# Side-chain recognition in a minibinder for a Mariniflexile SRPBCC protein

The target is an SRPBCC domain-containing protein from Mariniflexile.

Target sequence: MSKTTITAEPNKQELFITREFNAPRELVFKAFTTPETLLQFYAPFGIKMKFNYANFQNSGSYSWTHFDGADKIYCTFKGVIHEIVAPERMIQTVEMENQPKGGQVCLEIFTFEELSNSKTKLIVQNVFRSIEDRDEMVQSGFESGVVAIFEQLDTLIKENKI

Starting minibinder sequence: SEEEEEFLEFLEALLEIFLDALKKYDMEDPELKNYPFEFFAGEARRYMRQNGLEEDEEEVEELFEKMANMDYEDLIERIKELLEEIRR

This is the structural model for those sequences.
Amino acid sequence: MSKTTITAEPNKQELFITREFNAPRELVFKAFTTPETLLQFYAPFGIKMKFNYANFQNSGSYSWTHFDGADKIYCTFKGVIHEIVAPERMIQTVEMENQPKGGQVCLEIFTFEELSNSKTKLIVQNVFRSIEDRDEMVQSGFESGVVAIFEQLDTLIKENKI
Amino acid sequence: SEEEEEFLEFLEALLEIFLDALKKYDMEDPELKNYPFEFFAGEARRYMRQNGLEEDEEEVEELFEKMANMDYEDLIERIKELLEEIRR
């Protein structure tokens, strides 16, 4: 059983998400950087997802939309890829569209550490515009969505579907 | 009001997703039992804050707290009842 840890130190505008996966680093890295694979796990709890466009390379960009059960748009995210160094790291900025308080852009740094030939540690650092933005994210129930996404990826790995 | 109608549409969509999630997640695993619940309560809270409905937040939180204490079959029935009420 893999565990997800979220660390948010008081009075800082960042948080860290840490999770181990029972898969080679290259497989885990590809799962987070391949649109077709992301569509299989990156929406929690059965929320539907599609990419409006996707270009996962240095200076590339993407946009995806989550849909509810009636196929109505639930939310749309867009981001810019600033660095991809396969299979070690991805750096991006991401924001949710059409927010009353502005875009709330977040810098995300994915680091993939090889623990063994069959085990990978993922560390995601999120840096927010302010402590207030970070605290709002922590208080939003965000953790449960992240855990769900990571459990969905674990299931794909266990079932050899990626 | 238009704002209330949009909130009810959002809540309907959220509850439908929640119902589907209850079928997919292992509700017998105590570490996972509350995660769909926490996610959906958090999403409702986010929506209300983003749309100026903070005054309703306490009522919605109470609803989700009651639902968290239901057994699985009662929870399913309660969600279906809420969906019926929203659709009237």
């Amino acid at each position: 059983m893999s565990k997800t840890t979220i660390t948010a130190e008081p009075n800082k505008q960042e948080l860290f998400i840490t999770r181990e996966f029972n898969a080679p680093r290259e497989l885990v890295f590809k799962a987070f950087t391949t649109p077709e694979t992301l569509l299989q796990f990156y929406a929690p709890f059965g929320i539907k997802m599609k990419f409006n466009y996707a270009n996962f390379q240095n200076s590339g960009s993407y946009s995806w939309t989550h849909f509810d059960g009636a196929d109505k748009i639930y939310c749309t995210f867009k981001g810019v890829i600033h660095e991809i160094v396969a299979p070690e790291r991805m750096i991006q900025t991401v924001e949710m569209e059409n927010q009353p308080k502005g875009g709330q852009v977040c810098l995300e740094i994915f680091t993939f550490e090889e623990l063994s030939n069959s085990k990978t540690k993922l560390i995601v650092q999120n840096v927010f515009r302010s402590i207030e933005d970070r605290d709002e994210m922590v208080q939003s129930g965000f953790e449960s969505g992240v855990v769900a996404i990571f459990e969905q990826l674990d299931t794909l790995i266990k079932e050899n579907k990626i | 009001s238009e704002e209330e109608e949009e909130f009810l549409e959002f809540l309907e969509a959220l509850l439908e997703i929640f119902l589907d999630a209850l079928k997919k997640y292992d509700m017998e695993d105590p570490e996972l039992k509350n995660y769909p619940f926490e996610f959906f309560a958090g999403e409702a809270r986010r929506y209300m804050r983003q749309n100026g409905l903070e005054e309703d937040e306490e009522e919605v939180e109470e609803l989700f707290e009651k639902m968290a204490n239901m057994d699985y079959e009662d929870l399913i029935e309660r969600i279906k009842e809420l969906l019926e009420e929203i659709r009237r």

All structures and binding effects described here are model predictions, and experiments might show something different.

## Around the target's Phe45 and Asp68 loops

The first step combines Ile17Leu and Phe39Met, and the predicted change in binding is a large decrease. In the starting binder, Ile17 on helix 1 rests against the target's Ile47 and Asp68, while Phe39 on helix 2 covers the target's Pro44, Phe45, Ile47 and Gly145. The variant cannot be placed reliably on the target. Both replacements are hydrophobic, which suggests that shape matters at one or both sites. The starting design is kept.

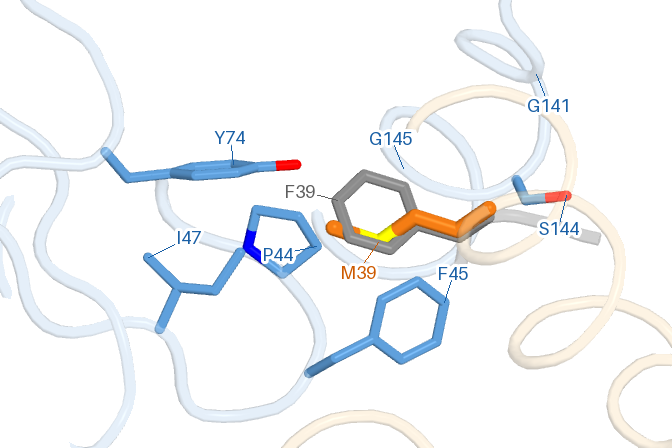
Phe39Met is shown near the target's Pro44, Phe45, Ile47 and Gly145, with the old side chain gray, the new one orange and target residues blue. The close-ups each come from a single predicted structure, whose polar contacts are dashed; the text follows the consensus of the predictions, so the two can differ.

With Leu14Lys and Glu31Arg, the binder is predicted to bind far less strongly than the best design so far. Its Leu14, on helix 1, only grazes the target's Tyr74, and its Glu31, on helix 2, lies against the target's Met1. These modest contacts hardly explain why no dependable pose emerges. Replacing a leucine with a charged residue could disturb the binder's own packing, but neither substitution is isolated, and both are dropped.

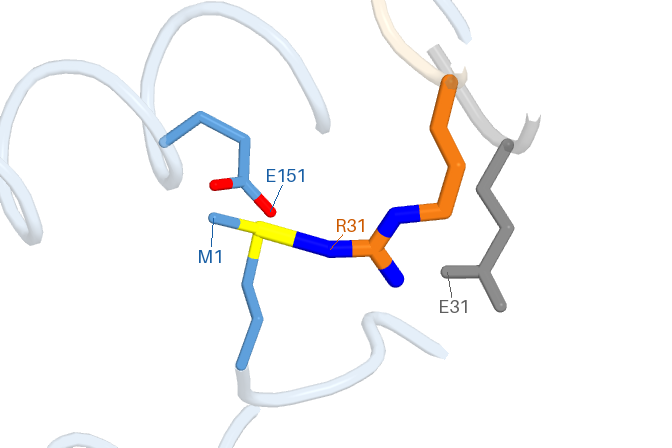
Glu31Arg is shown with the target's Met1 and Glu151.

Grafting Tyr25Ile and Phe39Thr onto the best design so far greatly loosens its modelled grip. The binder's Tyr25, in the loop between helices 1 and 2, lies on the target's Phe45 and hydrogen-bonds to the target's Gln152. The step trades this ring and that of Phe39 for short, branched side chains, plausibly leaving the target's Phe45 poorly covered. The variant has no clear bound position and is set aside.

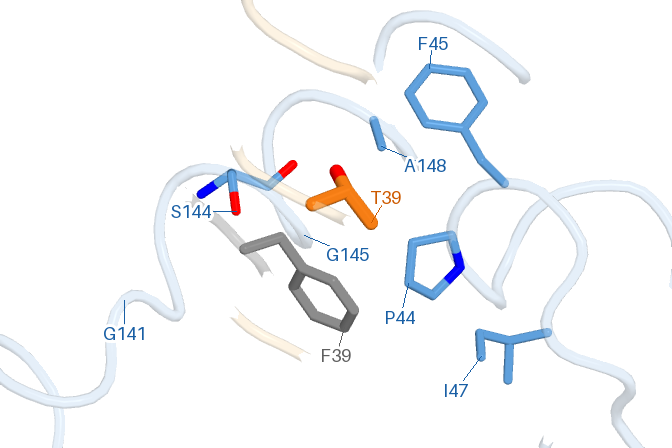
Phe39Thr is shown with the target's Pro44, Phe45, Ile47 and Gly145.

Predicted binding after Glu16Thr moves neither up nor down appreciably. The binder's Glu16, on helix 1, just brushes the target's Gly69, and the shorter threonine makes no lasting contact. There seems to be little to lose at this edge, and Glu16 stays.

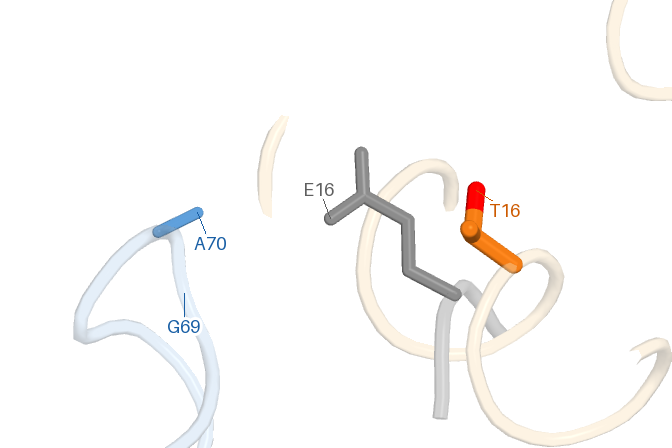
Glu16Thr is shown with the target's Gly69 and Ala70.

For this binder, Phe40Ser is predicted to hinder binding. Phe40, on helix 2, is another binder ring set against the target's Phe45, and with serine the pose becomes uncertain. A small hydroxyl-bearing side chain probably cannot replace that nonpolar surface, whether it serves the interface, the binder's fold or both. Phe40 is retained.

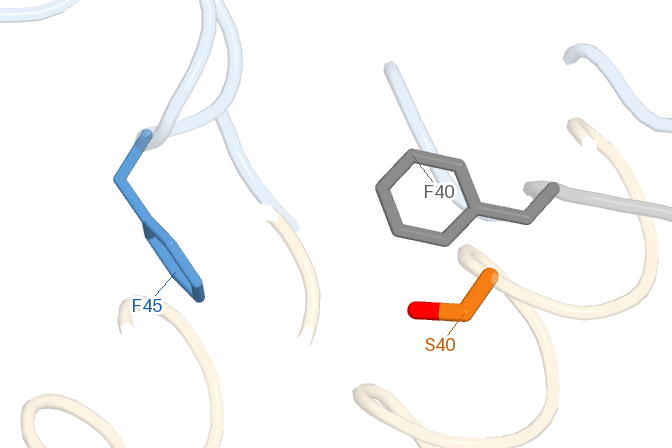
Phe40Ser is shown with the target's Phe45.

## Along the target's Ser144 helix

For Ala13Ser with Tyr35Arg, the computed change in binding is an increase. On binder helix 1, Ser13 keeps alanine's contact with the target's Asp68 and adds a hydrogen bond to it. On helix 2, Tyr35 lies against the target's Ser144 and Val147, whereas Arg35 meets the target's Phe45 and Val147 and forms a salt bridge with its Glu151.

Arginine plausibly suits this spot because its long stem can lie on nonpolar groups while its tip reaches an acid. The binder also gains contacts from Ile17 to the target's Tyr74 and from Phe39 to the target's Gly141, although its Tyr25 and Gln50 give up hydrogen bonds. The credit cannot be divided, and both substitutions are carried forward.

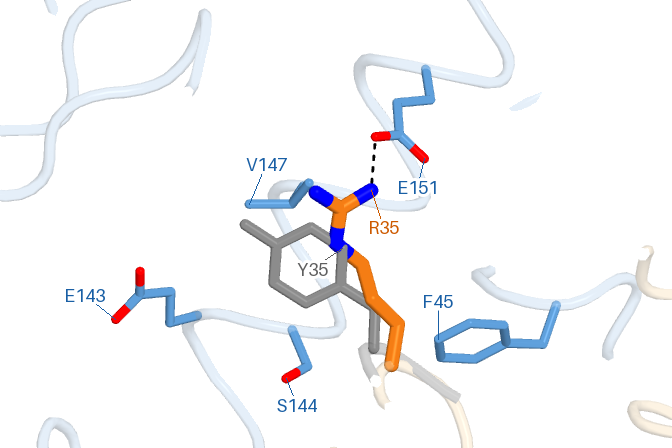
Tyr35Arg is shown with the target's Phe45, Glu143, Ser144, Val147 and Glu151.

The variant with Phe39Asn and Glu43Thr seems, in the model, to bind far less strongly than the best design so far. The binder's Phe39 spans the target's Pro44, Phe45, Ile47, Gly141 and Gly145, and its Glu43 hydrogen-bonds to the backbone of that Gly141. With the shorter replacements, no reliable complex is found, and the pair is discarded. Glycines leave room for a flat ring to approach a helix closely, which may explain why methionine, threonine and asparagine all accompany large predicted losses at position 39, though none is tested alone.

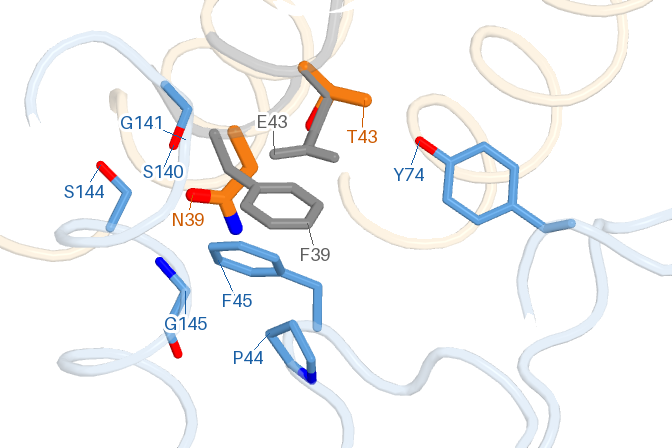
Phe39Asn and Glu43Thr, laid onto the earlier design's pose, are shown with the target's Pro44, Phe45, Gly141 and Gly145.

Introducing Glu38Gln leaves the predicted grip essentially unchanged. The binder's Glu38, on helix 2, hydrogen-bonds to the target's Ser144, while glutamine only skims that serine and the target's Gly141. The charge and the hydrogen bond therefore appear to contribute little on balance. The design keeps Glu38.

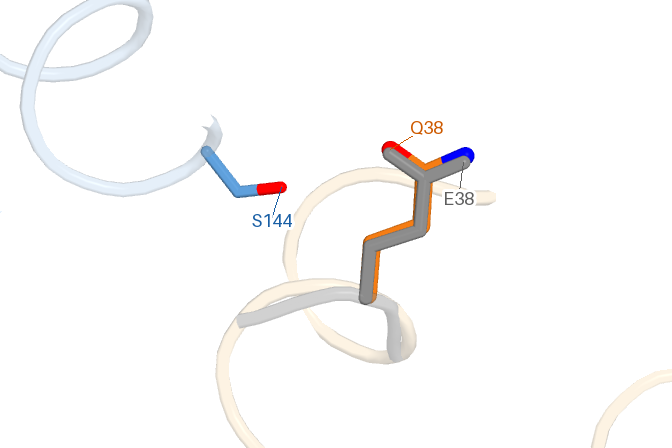
Glu38Gln is shown with the target's Ser144.

Per the model, binding after Gln50Glu moves downward. In the best design so far, Gln50 on helix 2 hydrogen-bonds to Gln104 in a target loop. Glutamate has almost the same shape, but it loses that bond and brings a negative charge close to the target's Glu136. Repulsion is a likely cause, and the neutral amide is kept.

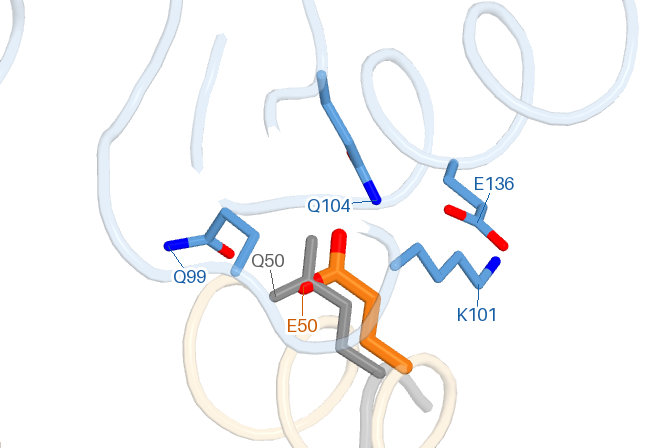
Gln50Glu is shown with the target's Gln99, Lys101, Gln104 and Glu136.

Together, Phe10Leu and Glu38Ile are predicted to hinder binding. On binder helix 1, Leu10 still meets the target's Tyr74, though it has no ring to offer. Ile38 touches the target's Ser144 without hydrogen bonding. Further along helix 2, the binder's Phe39, Arg45 and Arg46 lose contacts with the target's Gly141, Gln139 and Ser140, respectively. Since glutamine at position 38 is tolerated, the missing Ser144 bond alone is an unlikely explanation. Neither substitution is adopted.

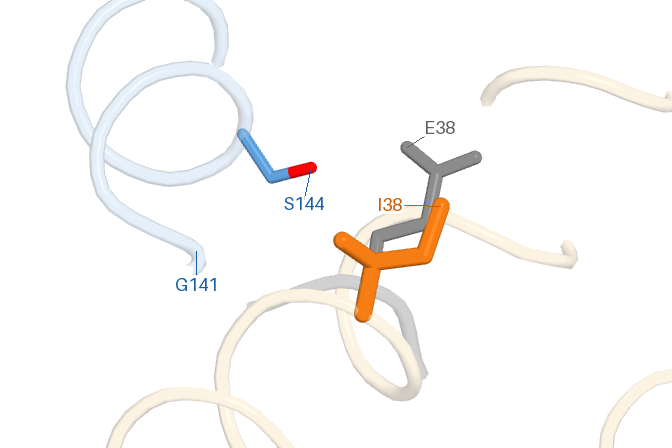
Glu38Ile is shown with the target's Gly141 and Ser144.

The predicted change for Met48Leu is a large increase in binding. Neither methionine nor leucine at this position of binder helix 2 makes sustained contact with the target, so direct contacts do not explain the gain. Leucine may steady the binder's own packing. Elsewhere, the binder's Arg35 gains a salt bridge with the target's Glu143, and its Glu31 settles against the target's Glu151 despite their like charges. Leu48 joins the best design so far.

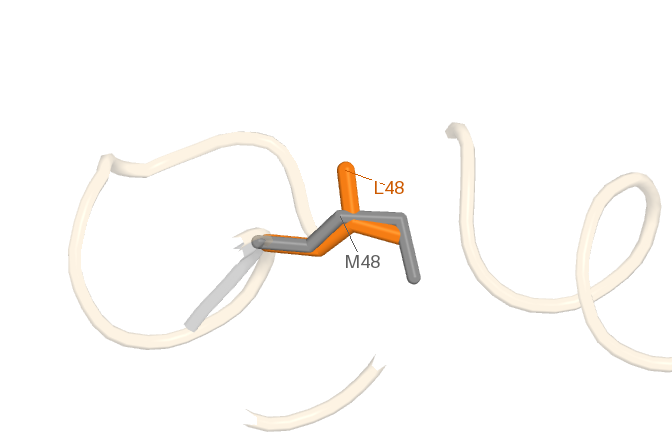
Met48Leu is shown with no target residue close enough to be drawn.

## Near the target's Glu151 and Tyr74

With Tyr25Phe and Glu31Lys, the binder is expected to bind far less strongly than the best design so far. Its Phe25 stays on the target's Phe45 but lacks the hydroxyl with which Tyr25, in that design, bonds to the target's Gln152. Lys31 might look like a natural partner for the target's Glu151, yet it merely grazes the target's Met1. The binder's Arg35 also loses its salt bridge to the target's Glu143 and a hydrogen bond to the target's Ser144. The pair is dropped.

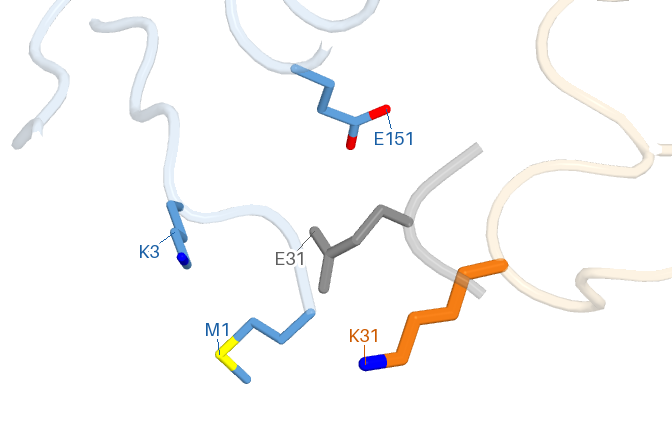
Glu31Lys is shown with the target's Met1, Lys3 and Glu151.

Grafting on Glu31His and Leu32Val greatly loosens the computed grip. The binder's His31 does hydrogen-bond to the target's Glu151, but the shorter Val32 loses leucine's contact with the target's Ala148. The binder's Arg35 leaves the target's Glu143 and Ser144 and pairs with Glu151 instead. The lost packing, the rearrangement or both may outweigh the new bond, and neither substitution is kept.

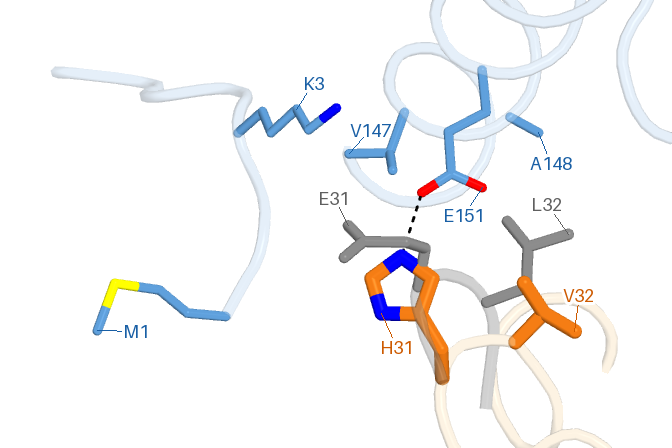
Glu31His and Leu32Val are shown with the target's Val147, Ala148 and Glu151.

After Ile17His and Glu43Leu, predicted binding moves downward. The binder's His17 still touches the target's Ile47 and Asp68, but hydrogen-bonds to the target's Tyr74 where isoleucine makes a nonpolar contact. Leu43 lies against that tyrosine and cannot make glutamate's bond to the target's Gly141 backbone. Binder helix 1 gains contacts with the target's Lys72, while helix 2 loses some with the target's Ser140, Gly141 and Ser144. The exchange appears unfavorable and is not carried forward.

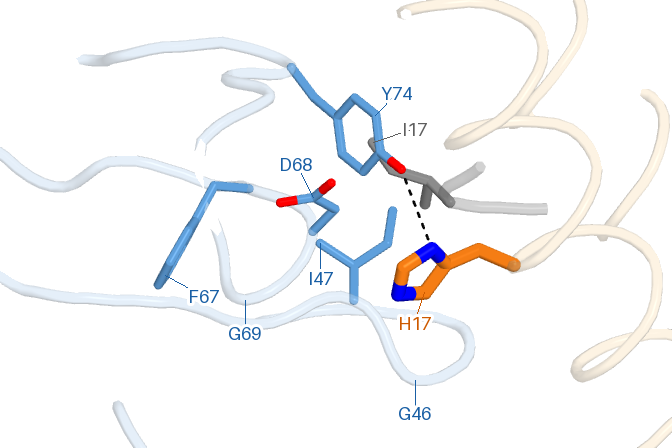
Ile17His is shown with the target's Ile47, Asp68 and Tyr74.

Glu31Val with Glu38Asn is predicted to hinder binding severely. The binder's Val31 has no persistent target partner, and its Asn38 loses glutamate's bond to the target's Ser144. Its Glu43 lets go of the target's Gly141, and its Arg35 again swaps the target's Glu143 and Ser144 for Glu151. Each replacement of Glu31 in the Arg35 design thus coincides with a displaced arginine, so the glutamate may help to orient it. A second substitution is always present, however, which leaves this uncertain. Both glutamates remain.

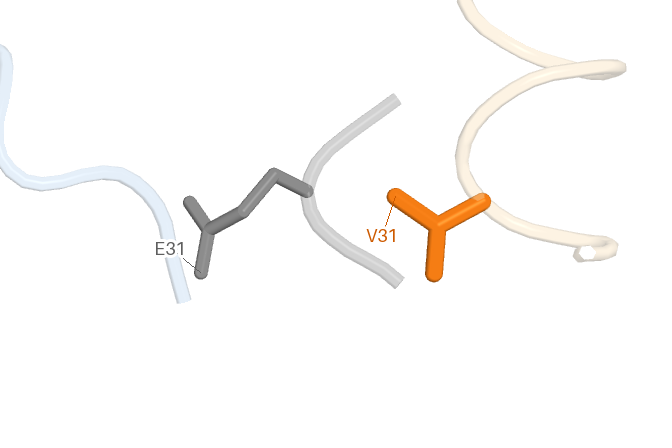
Glu31Val is shown with the old binder laid onto the new pose and no target residue close enough to be drawn.

## The target's backbone at Phe45 and Gly141

For Tyr25Gln with Pro36Met, the modelled change in binding is an increase. The binder's Gln25 stays against the target's Phe45 and hydrogen-bonds to its backbone, replacing tyrosine's bond to the target's Gln152. Met36, on binder helix 2, meets the same Phe45 as proline does, but with a longer, more adaptable side chain.

The binder's Glu16, Asp20 and Lys24 gain contacts with the target's Asp68, Gly69 and Gly46, respectively, while its Ser13 leaves Asp68 and its Ala21 leaves Phe45. The like-charge approach of binder Glu31 to target Glu151 also disappears. Either substitution could be responsible, and both are carried forward.

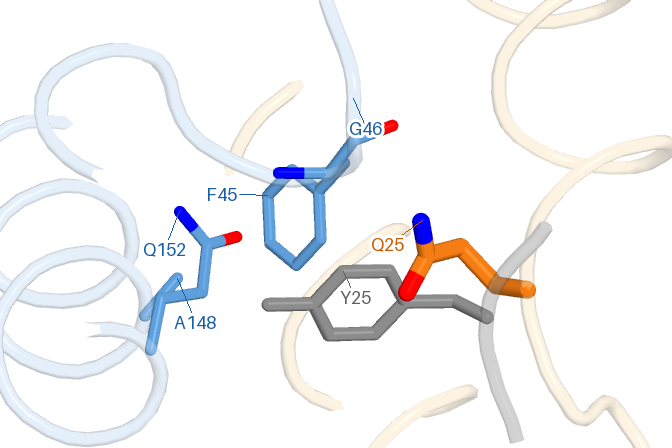
Tyr25Gln is shown with the target's Phe45, Gly46, Ala148 and Gln152.

The variant with Glu43Leu alone seems, by prediction, to bind less strongly than the best design so far. Leucine gives up the hydrogen bond to the target's Gly141 backbone and makes only glancing contact with the target's Ile47 and Ser140. The binder's Phe10 and Ser13 lose the target's Tyr74, although its Glu9 gains a salt bridge with the target's Lys72. A long polar side chain probably suits position 43 better, and Glu43 stays.

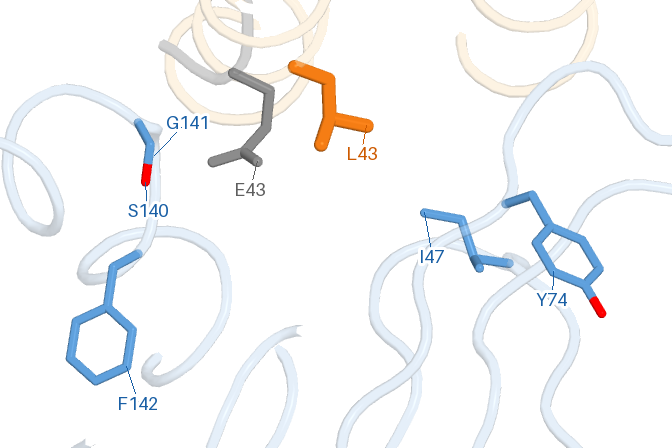
Glu43Leu is shown with the target's Ile47, Tyr74, Ser140 and Gly141.

## What the target wants from a binder

The best design overall carries Ala13Ser, Tyr25Gln, Tyr35Arg, Pro36Met and Met48Leu. It is predicted to bind far better than the starting design, with a confidently modelled interface.

Final sequence: SEEEEEFLEFLESLLEIFLDALKKQDMEDPELKNRMFEFFAGEARRYLRQNGLEEDEEEVEELFEKMANMDYEDLIERIKELLEEIRR

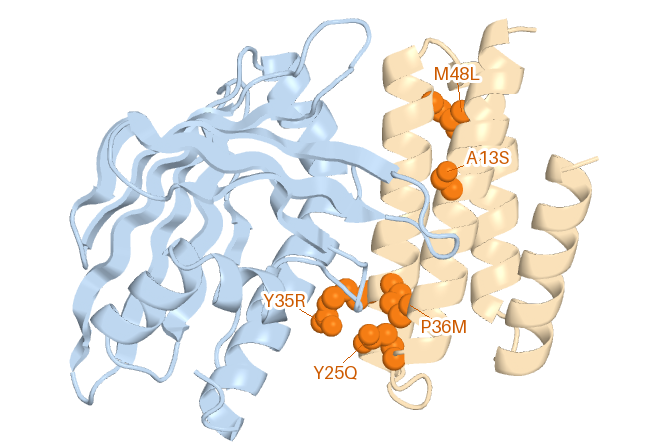
The final complex is shown with the target pale blue, the binder pale orange and the side chains that differ from the start as orange spheres.

The predictions favor close packing around the target's Phe45, supplied by the binder's Leu32, Met36 and Phe39 together with Gln25 and Arg35. They favor phenylalanine at binder position 39, facing the target's Gly141 and Gly145, and also at position 40. On helix 1, the binder's Phe10 and Ile17 provide nonpolar cover for the target's Tyr74, with Ser13 alongside. Away from the contact surface, leucine is preferred to methionine at position 48.

Around this center, the predictions favor long polar side chains. The binder's Lys24, Gln25, Glu43 and Arg45 hydrogen-bond to the target's backbone at Gly46, Phe45, Gly141 and Gln139, respectively, and its neutral Gln50 bonds to the target's Gln104. Binder Arg35 ends up lying along the target's Ser144, Val147 and Ala148, so its reach may matter as much as any particular salt bridge. Binder positions 16 and 38 tolerate threonine and glutamine, respectively.

The predictions argue against removing the rings at binder positions 39 and 40, placing leucine at 43, or putting an acid at 50 near the target's Glu136. They also advise caution with binder Glu31, since every variant that replaces it is predicted to bind far worse, including those that remove its apparent charge conflict.